Interface mutations in a nanobody designed against a STAS domain protein

The starting design was a nanobody (VHH) of 113 residues, modelled with all three complementarity-determining regions (CDRs) and part of its framework against a mostly helical surface of a STAS domain protein from Roseimaritima. All structures and binding effects described here were predicted computationally, and none was measured.

Target sequence: MWELNQQGAVWILSGDQPINSESIAELDQQIQTCFAGAPPKLVLNLQQVPLLDSAGLEWLWDVRTRCEAMGGAFEIAGPTSLCREILQATRLTHHFVVFDDVVTAAGSFAQ

Starting nanobody sequence: DVQLQASGGGSVQAGGSLRLSCVASQNISNFVLMGWYRQVPGSQRERVALIDSLGDAEAGSVEGRFTISRDNAKNSIYLQMNNLKPEDSAVYYCRAFAGGSYWGQGTQVTVSS

Predicted complex (target, then binder):
Amino acid sequence: MWELNQQGAVWILSGDQPINSESIAELDQQIQTCFAGAPPKLVLNLQQVPLLDSAGLEWLWDVRTRCEAMGGAFEIAGPTSLCREILQATRLTHHFVVFDDVVTAAGSFAQ
Amino acid sequence: DVQLQASGGGSVQAGGSLRLSCVASQNISNFVLMGWYRQVPGSQRERVALIDSLGDAEAGSVEGRFTISRDNAKNSIYLQMNNLKPEDSAVYYCRAFAGGSYWGQGTQVTVSS
């Protein structure tokens, strides 16, 4: 189950399912609200996400592109040890802002 | 800046095979992800297959008939297309994810009955 919540001007997307081709449709539906108005400031909370695959990596890229095109930003927070290894081994960490926890990620937008 | 050149398209009868190639202008071992997409005129571009820098591959809804592969030494990815059907006719594009997202020019695949 995916859940989108707002903390101030920052949207936080959380869930406990893998990010893969089976979850992308629900993920896209959940984030529509954050693209309807002001430039989106979106944090993806990976604390309970067990796995990312190639379709998940593509989705991360496309969401960041969409956020940036609207003048916003997309950040990743709290990956589990397995997801952190995937992000590092694929070199995605060279191209995305990744924080250890959601509070730190959300706080980065307050500046 | 990444340049991608797709090739290997052509005309083939139904049931036939084609192998598409995509050559990058830079070392693809550093790219996060590469993939193949296709587009029929009047439709949105459809994902066909993806492969990450670890060689983990995902194929879309092509019923297991297509296989993506990667050869870092040749700075290339490939799409092996088997048991081709007329509905596979499209322009096929390669894409790379490396800082930004980059697209190739595309190569036409035409499958006749």

Residues are numbered sequentially along each chain, without an antibody numbering scheme. The target's Glu58 formed salt bridges with the binder's Arg47 and Arg95 and a hydrogen bond with its Tyr37, while the binder's Leu33, Leu50 and Phe97 packed around it. Arg95 also paired with target Asp62. Nearby, the binder's Val32 and Phe97 lay against target Trp61, and CDR2 spanned the surface from target Ser21 and Ser54 to Ala89 and Thr90. Each step mutated the incumbent, the best design up to that point, and was compared with it.

The first step introduced V32I/F97I, and predicted binding improved. In CDR1, Val32 had touched target Trp61 and Leu92; Ile32, one carbon larger, also reached Arg91 and His95. In CDR3, Ile97 kept the contact with target Trp61 but gave up that with Glu58. Elsewhere, binder Asn30 met target Arg91 and binder Asp52 met target Leu57, while the binder's Ser53 and Asp56 lost hydrogen bonds. Branched aliphatic side chains may fit well around the tryptophan, although neither mutation could be credited alone. The double mutant became the incumbent.

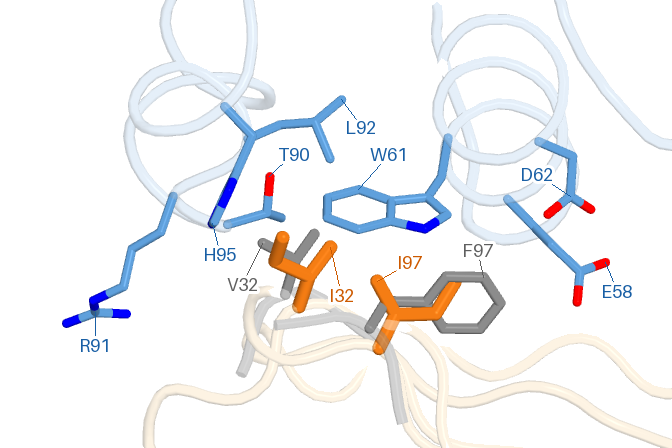
V32I/F97I near target Trp61, Arg91, Leu92 and His95, with old side chains in gray, new ones in orange and target residues in blue. Each close-up shows one of several predicted models, with close polar atoms joined by dashes; some don't hold up in repeat predictions, and the text doesn't count them.

According to the next prediction, L50Y/S53L made binding weaker. In CDR2, Leu50 had rested on target Ser54, Ala55 and Glu58, whereas tyrosine retained only Ala55. Leu53 packed against target Thr90 and Arg91, where serine had merely grazed Ala89 and Thr90. A poor fit of the rigid ring at position 50 was a plausible cause, but the two effects were not separated.

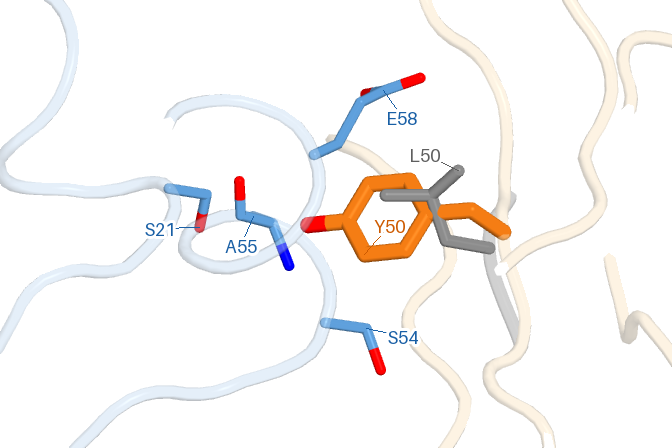
L50Y beside target Ser21, Ser54, Ala55 and Glu58.

With L33P swapped in, the nanobody ended up a far weaker predicted binder. Leu33 of CDR1 had contacted target Ser54, Leu57 and Glu58, and the variant could not be placed reliably on the target. Proline has less reach and restricts the backbone, so it may have both removed packing and distorted the loop.

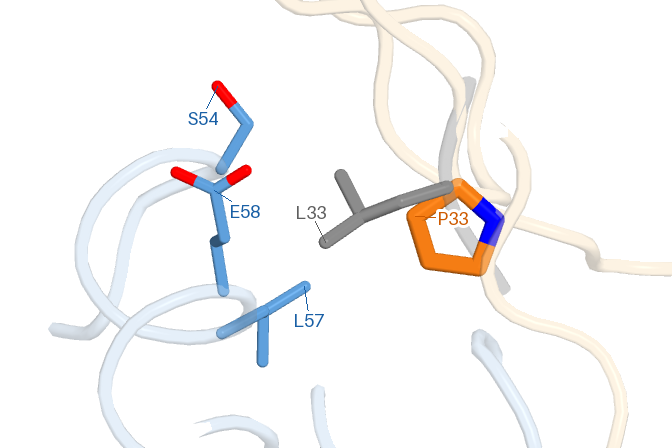
L33P superimposed on the incumbent's pose, with target Ser54, Leu57 and Glu58.

Computational assessment of L50E placed it far below the incumbent. The leucine had packed against target Ser54, Ala55 and Glu58, whereas the glutamate variant formed no well-defined complex. A carboxylate here would probably be partly buried beside the target's Glu58, incurring both desolvation and charge repulsion.

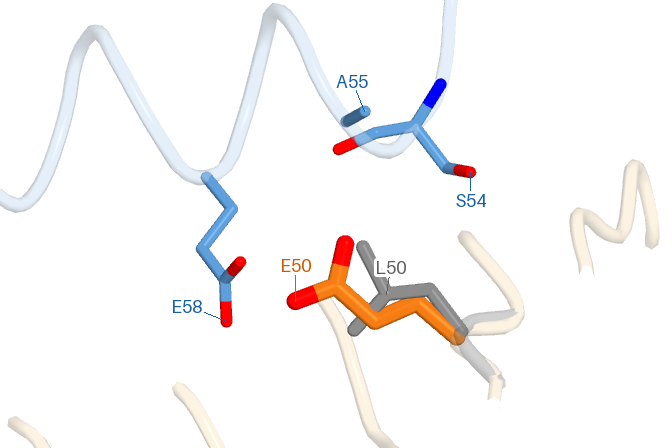
L50E overlaid on the incumbent's pose, with target Ser54, Ala55 and Glu58.

The L50S variant was expected to bind the target less well. Serine formed a hydrogen bond with target Ser54 but lost all of the leucine's packing. The complex remained defined, yet a small polar group apparently could not replace a nonpolar surface fitted against the helix.

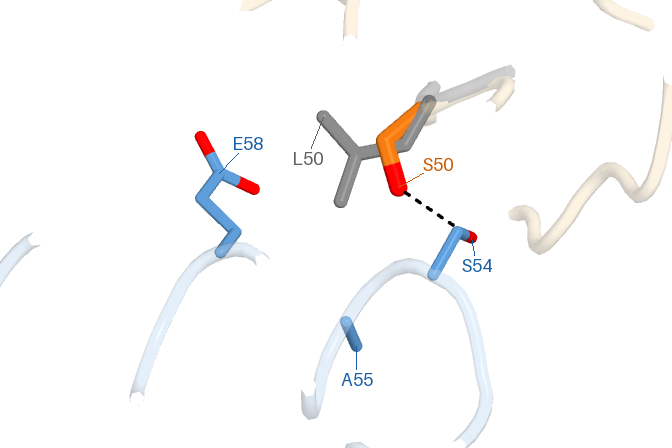
L50S with target Ser54, Ala55 and Glu58.

Against the target, the S53K variant performed better than the incumbent in the model. In place of the serine's marginal contacts, lysine packed along target Thr90 and Arg91 and hydrogen-bonded to the backbone of Ala89. The binder's Asp52 and Asp56 also gained contacts with target Ser54, although Asp56 approached the like charge of target Asp53 and CDR1 lost some packing. Lysine probably suited the site because it combines a long aliphatic stem with a hydrogen-bond donor. S53K was carried forward.

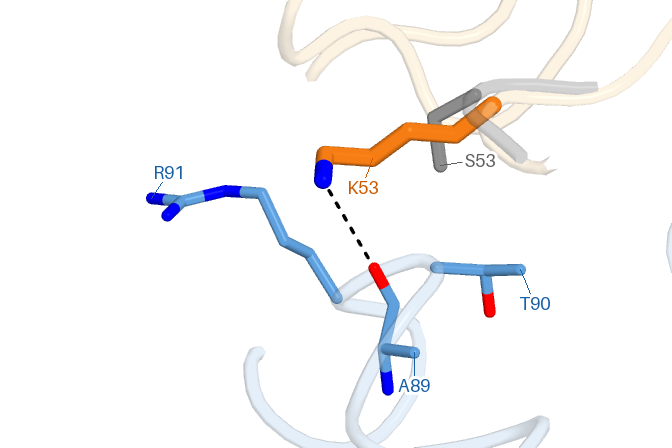
S53K with target Ala89, Thr90 and Arg91.

The next step was E58L, and predicted binding deteriorated sharply. The binder's own Glu58, in CDR2, had only brushed target Ser21 and Ser54, yet the leucine variant had no dependable binding orientation. Such light contacts did not explain so large a loss.

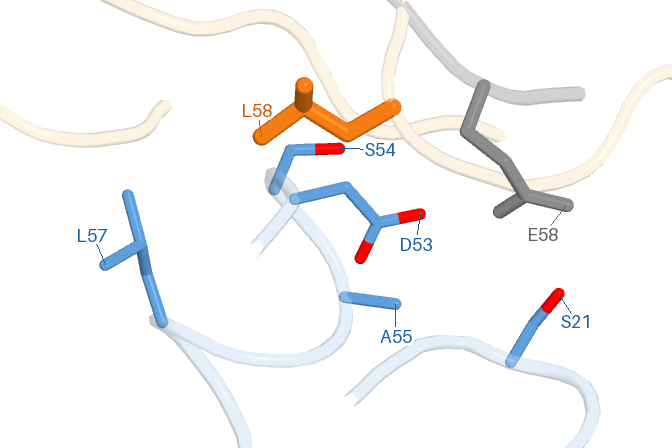
The binder's E58L laid onto the incumbent's pose, near target Ser21, Asp53 and Ser54.

In the following prediction, L50S/G99Y made binding much weaker. It removed the leucine lying against target Ser54, Ala55 and Glu58 and put a large ring in CDR3, where Gly99 had skimmed target Trp61 and His95. No convincing complex emerged. L50S alone had been less damaging in an earlier incumbent, which suggested that the tyrosine added to the harm.

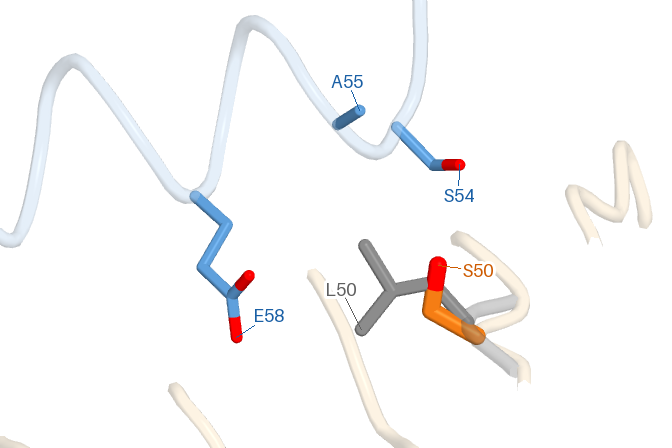
L50S from the double mutant, superimposed on the incumbent's pose with target Ser54, Ala55 and Glu58.

Introducing G99L alone left the nanobody a much weaker binder in the prediction. Glycine had made faint contact with target Trp61 and His95, and with leucine the interface could no longer be modelled with confidence. A bulky hydrophobic side chain may have crowded this edge of the site or altered the shape of CDR3.

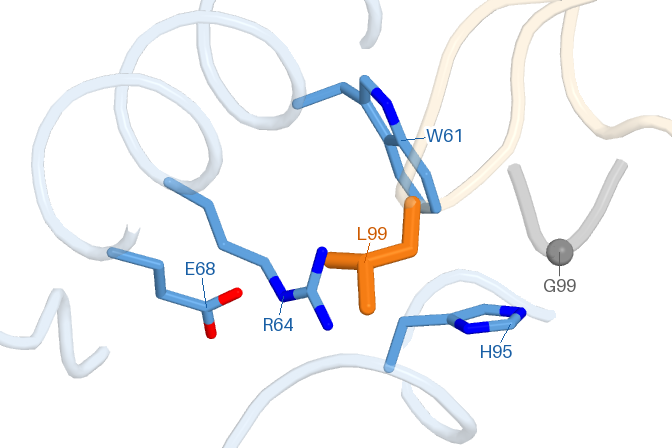
G99L overlaid on the incumbent's pose, with target Trp61, Arg64, Glu68 and His95.

Evaluation of D52G placed its predicted binding far below that of the incumbent. Asp52 of CDR2 had lain against target Ser54 and Leu57, and the glycine variant had no reliable position on the target. Removing the side chain would eliminate that packing, and the added backbone flexibility may also have unsettled the binder's neighbouring Lys53 and Leu54.

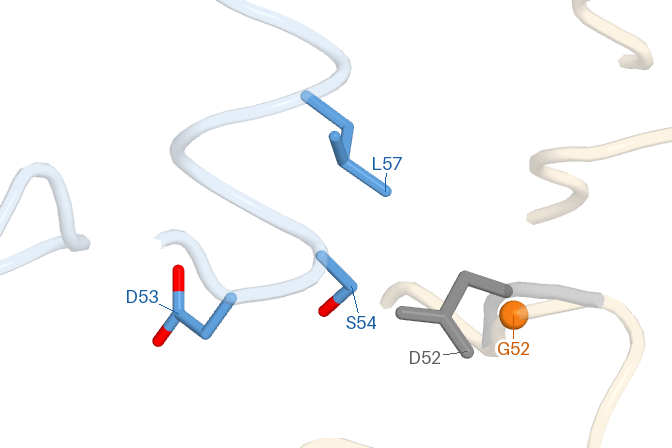
D52G superimposed on the incumbent's pose, with target Asp53, Ser54 and Leu57.

The G99D variant probably bound better, judging by the computation. Like glycine, aspartate made only glancing contact with target Trp61 and His95, so the contacts offered no explanation. The position evidently did not require glycine, and a short, charged group may have remained comfortably solvated where bulkier, more hydrophobic ones could not. G99D was retained.

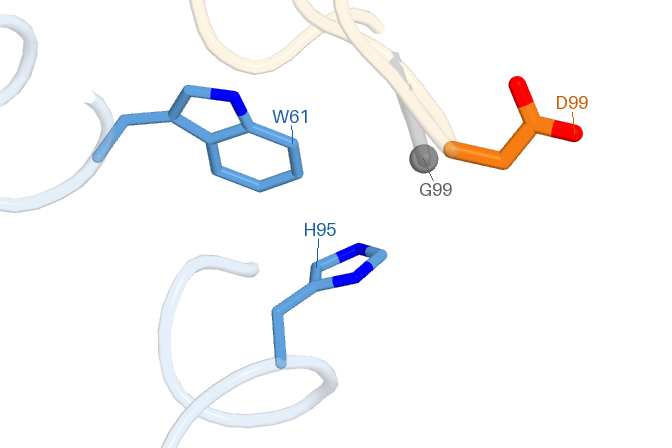
G99D beside target Trp61 and His95.

Modelled against the target, the G55D variant outperformed the incumbent. Neither glycine nor aspartate at this CDR2 position made a persistent contact with the target. Any benefit was presumably indirect, perhaps through loop conformation or overall charge. This variant became the incumbent.

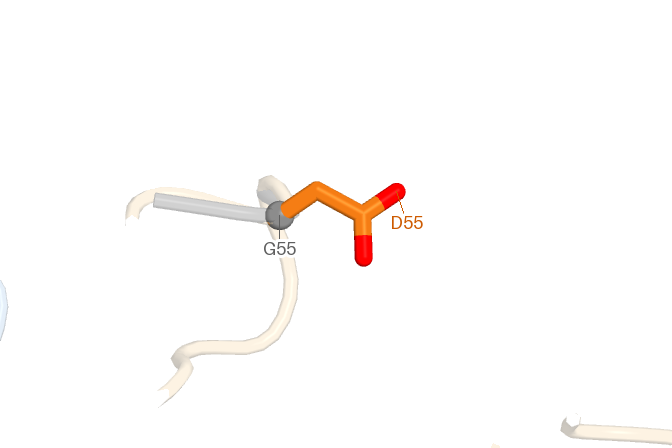
G55D, with no target residue near enough to be drawn.

A further step introduced S101M, and predicted binding declined. Ser101 of CDR3 had scarcely reached target Trp61, whereas methionine packed against both Trp61 and Thr65. The binder's Ile32 also regained target His95, and its Arg95 and Ile97 packed against target Glu58. These added contacts did not account for the decline, although immobilising a long, flexible side chain at the rim may have cost more than it returned.

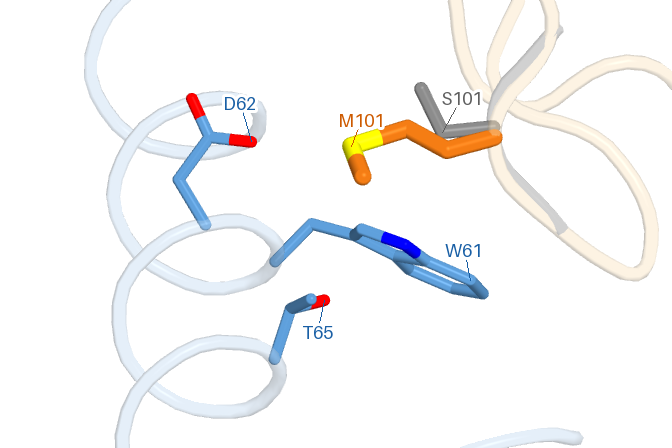
S101M with target Trp61, Asp62 and Thr65.

By the next prediction, N30D left binding about the same. In CDR1, asparagine and aspartate both rested against target Arg91, and the new negative charge produced no salt bridge with it. The two side chains are similar in size and shape, which may have mattered more here than charge. The incumbent kept Asn30.

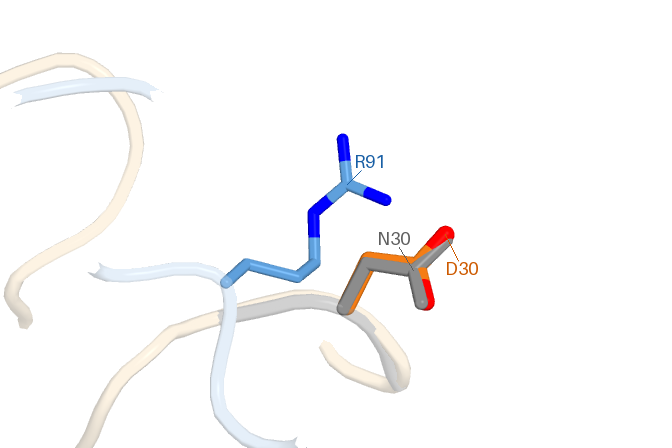
N30D beside target Arg91.

With L33P/G100E swapped in, the nanobody became a far weaker predicted binder. Leu33 had packed against target Leu57 and Glu58, while Gly100 of CDR3 had only grazed target Trp61; the double mutant yielded no trustworthy arrangement of the two proteins. Because L33P alone had been similarly disruptive, the proline was probably sufficient to cause the loss, and the effect of G100E remained unknown.

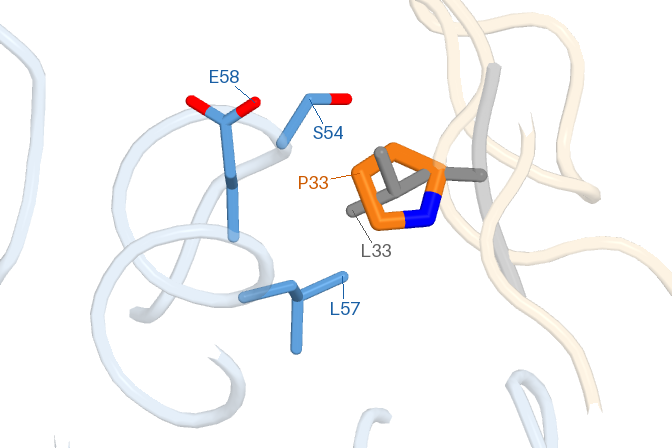
L33P from the double mutant, with target Ser54, Leu57 and Glu58.

Assessment of I97M put its computed binding far below that of the incumbent. Ile97 had contacted target Trp61, and methionine kept that contact while extending to target Glu58. The binder's Ile32 and Leu33 also recovered contacts with target His95 and Ser54, respectively, so lost packing was not an evident cause. The compact, branched isoleucine may have held its place beside the tryptophan better than a longer side chain could.

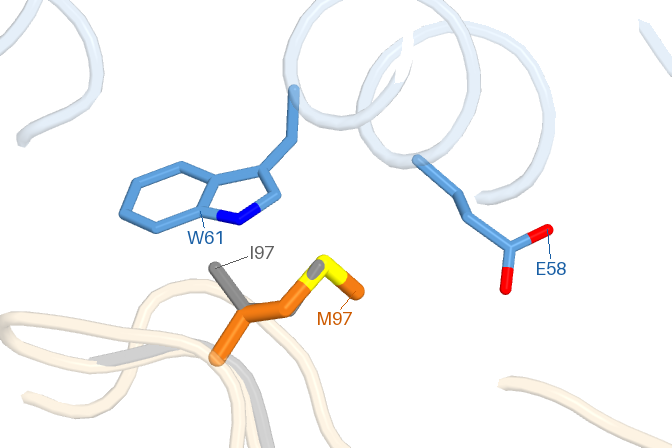
I97M with target Glu58 and Trp61.

The S101I variant was expected to bind the target more weakly. Like methionine, isoleucine turned the serine's slight contact with target Trp61 into packing against Trp61 and Thr65. The binder's Ile32 gained target His95 and its Ile97 gained target Glu58, but its Lys53 lost the hydrogen bond to the backbone of target Ala89. Since both a flexible and a branched hydrophobic residue fared worse than serine, the position appeared to prefer a small or polar side chain.

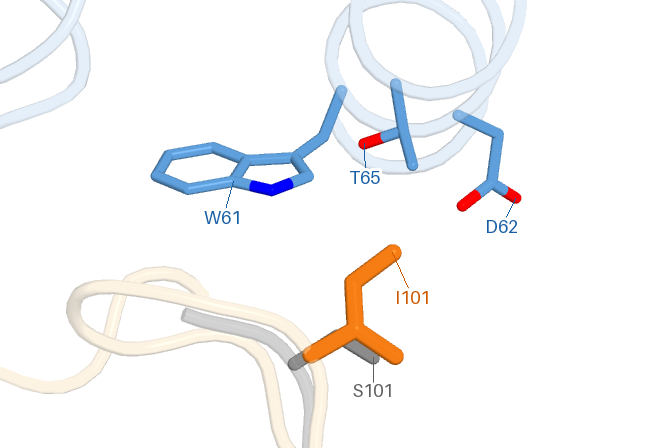
S101I with target Trp61, Asp62 and Thr65.

The best design overall carried V32I/S53K/G55D/F97I/G99D. It was predicted to bind far better than the starting nanobody, and its interface was modelled with confidence.

Final nanobody sequence: DVQLQASGGGSVQAGGSLRLSCVASQNISNFILMGWYRQVPGSQRERVALIDKLDDAEAGSVEGRFTISRDNAKNSIYLQMNNLKPEDSAVYYCRAIADGSYWGQGTQVTVSS

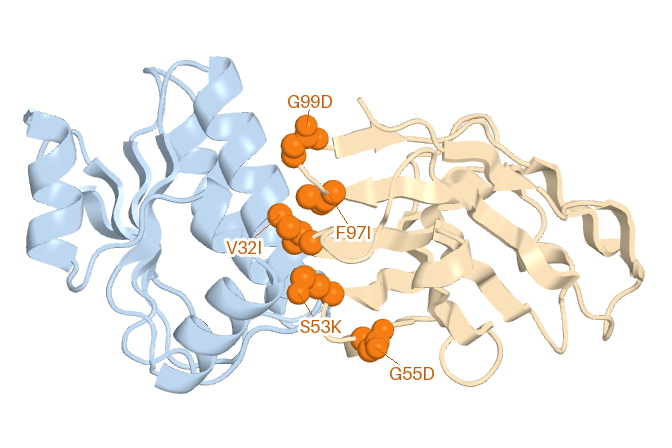
The whole final complex, with the target in pale blue, the binder in pale orange and the side chains that differ from the start as orange spheres.

Taken together, the predictions favored a binder that met the target's acidic helix with positive charge and surrounded it with aliphatic side chains of moderate size. The binder's Arg47, Arg95 and Tyr37 engaged target Glu58, and Arg95 also paired with target Asp62, in both the starting and final models, although these positions were never mutated. Leucine was preferred at binder positions 33 and 50, against the target helix from Ser54 to Glu58. Isoleucines at positions 32 and 97, introduced together, suited the surface around target Trp61. In CDR2, the models favored keeping Asp52 and Glu58 and placing lysine at position 53, where it could pack along target Thr90 and Arg91 and hydrogen-bond to the backbone of Ala89. Aspartate was favored at binder positions 55 and 99 despite little or no direct contact, and position 30 accepted either asparagine or aspartate.

The predictions disfavored proline at binder position 33, an acidic or small polar residue at 50, glycine at 52, leucine at 58, methionine at 97 and bulky hydrophobic residues at 99 or 101. Tyrosine at 50 was also suspect, though it was never tested alone. At positions 97 and 101, extra contacts accompanied weaker predicted binding, so the models appeared to favor a closely fitted aliphatic centre with a polar rim over a simple enlargement of the interface.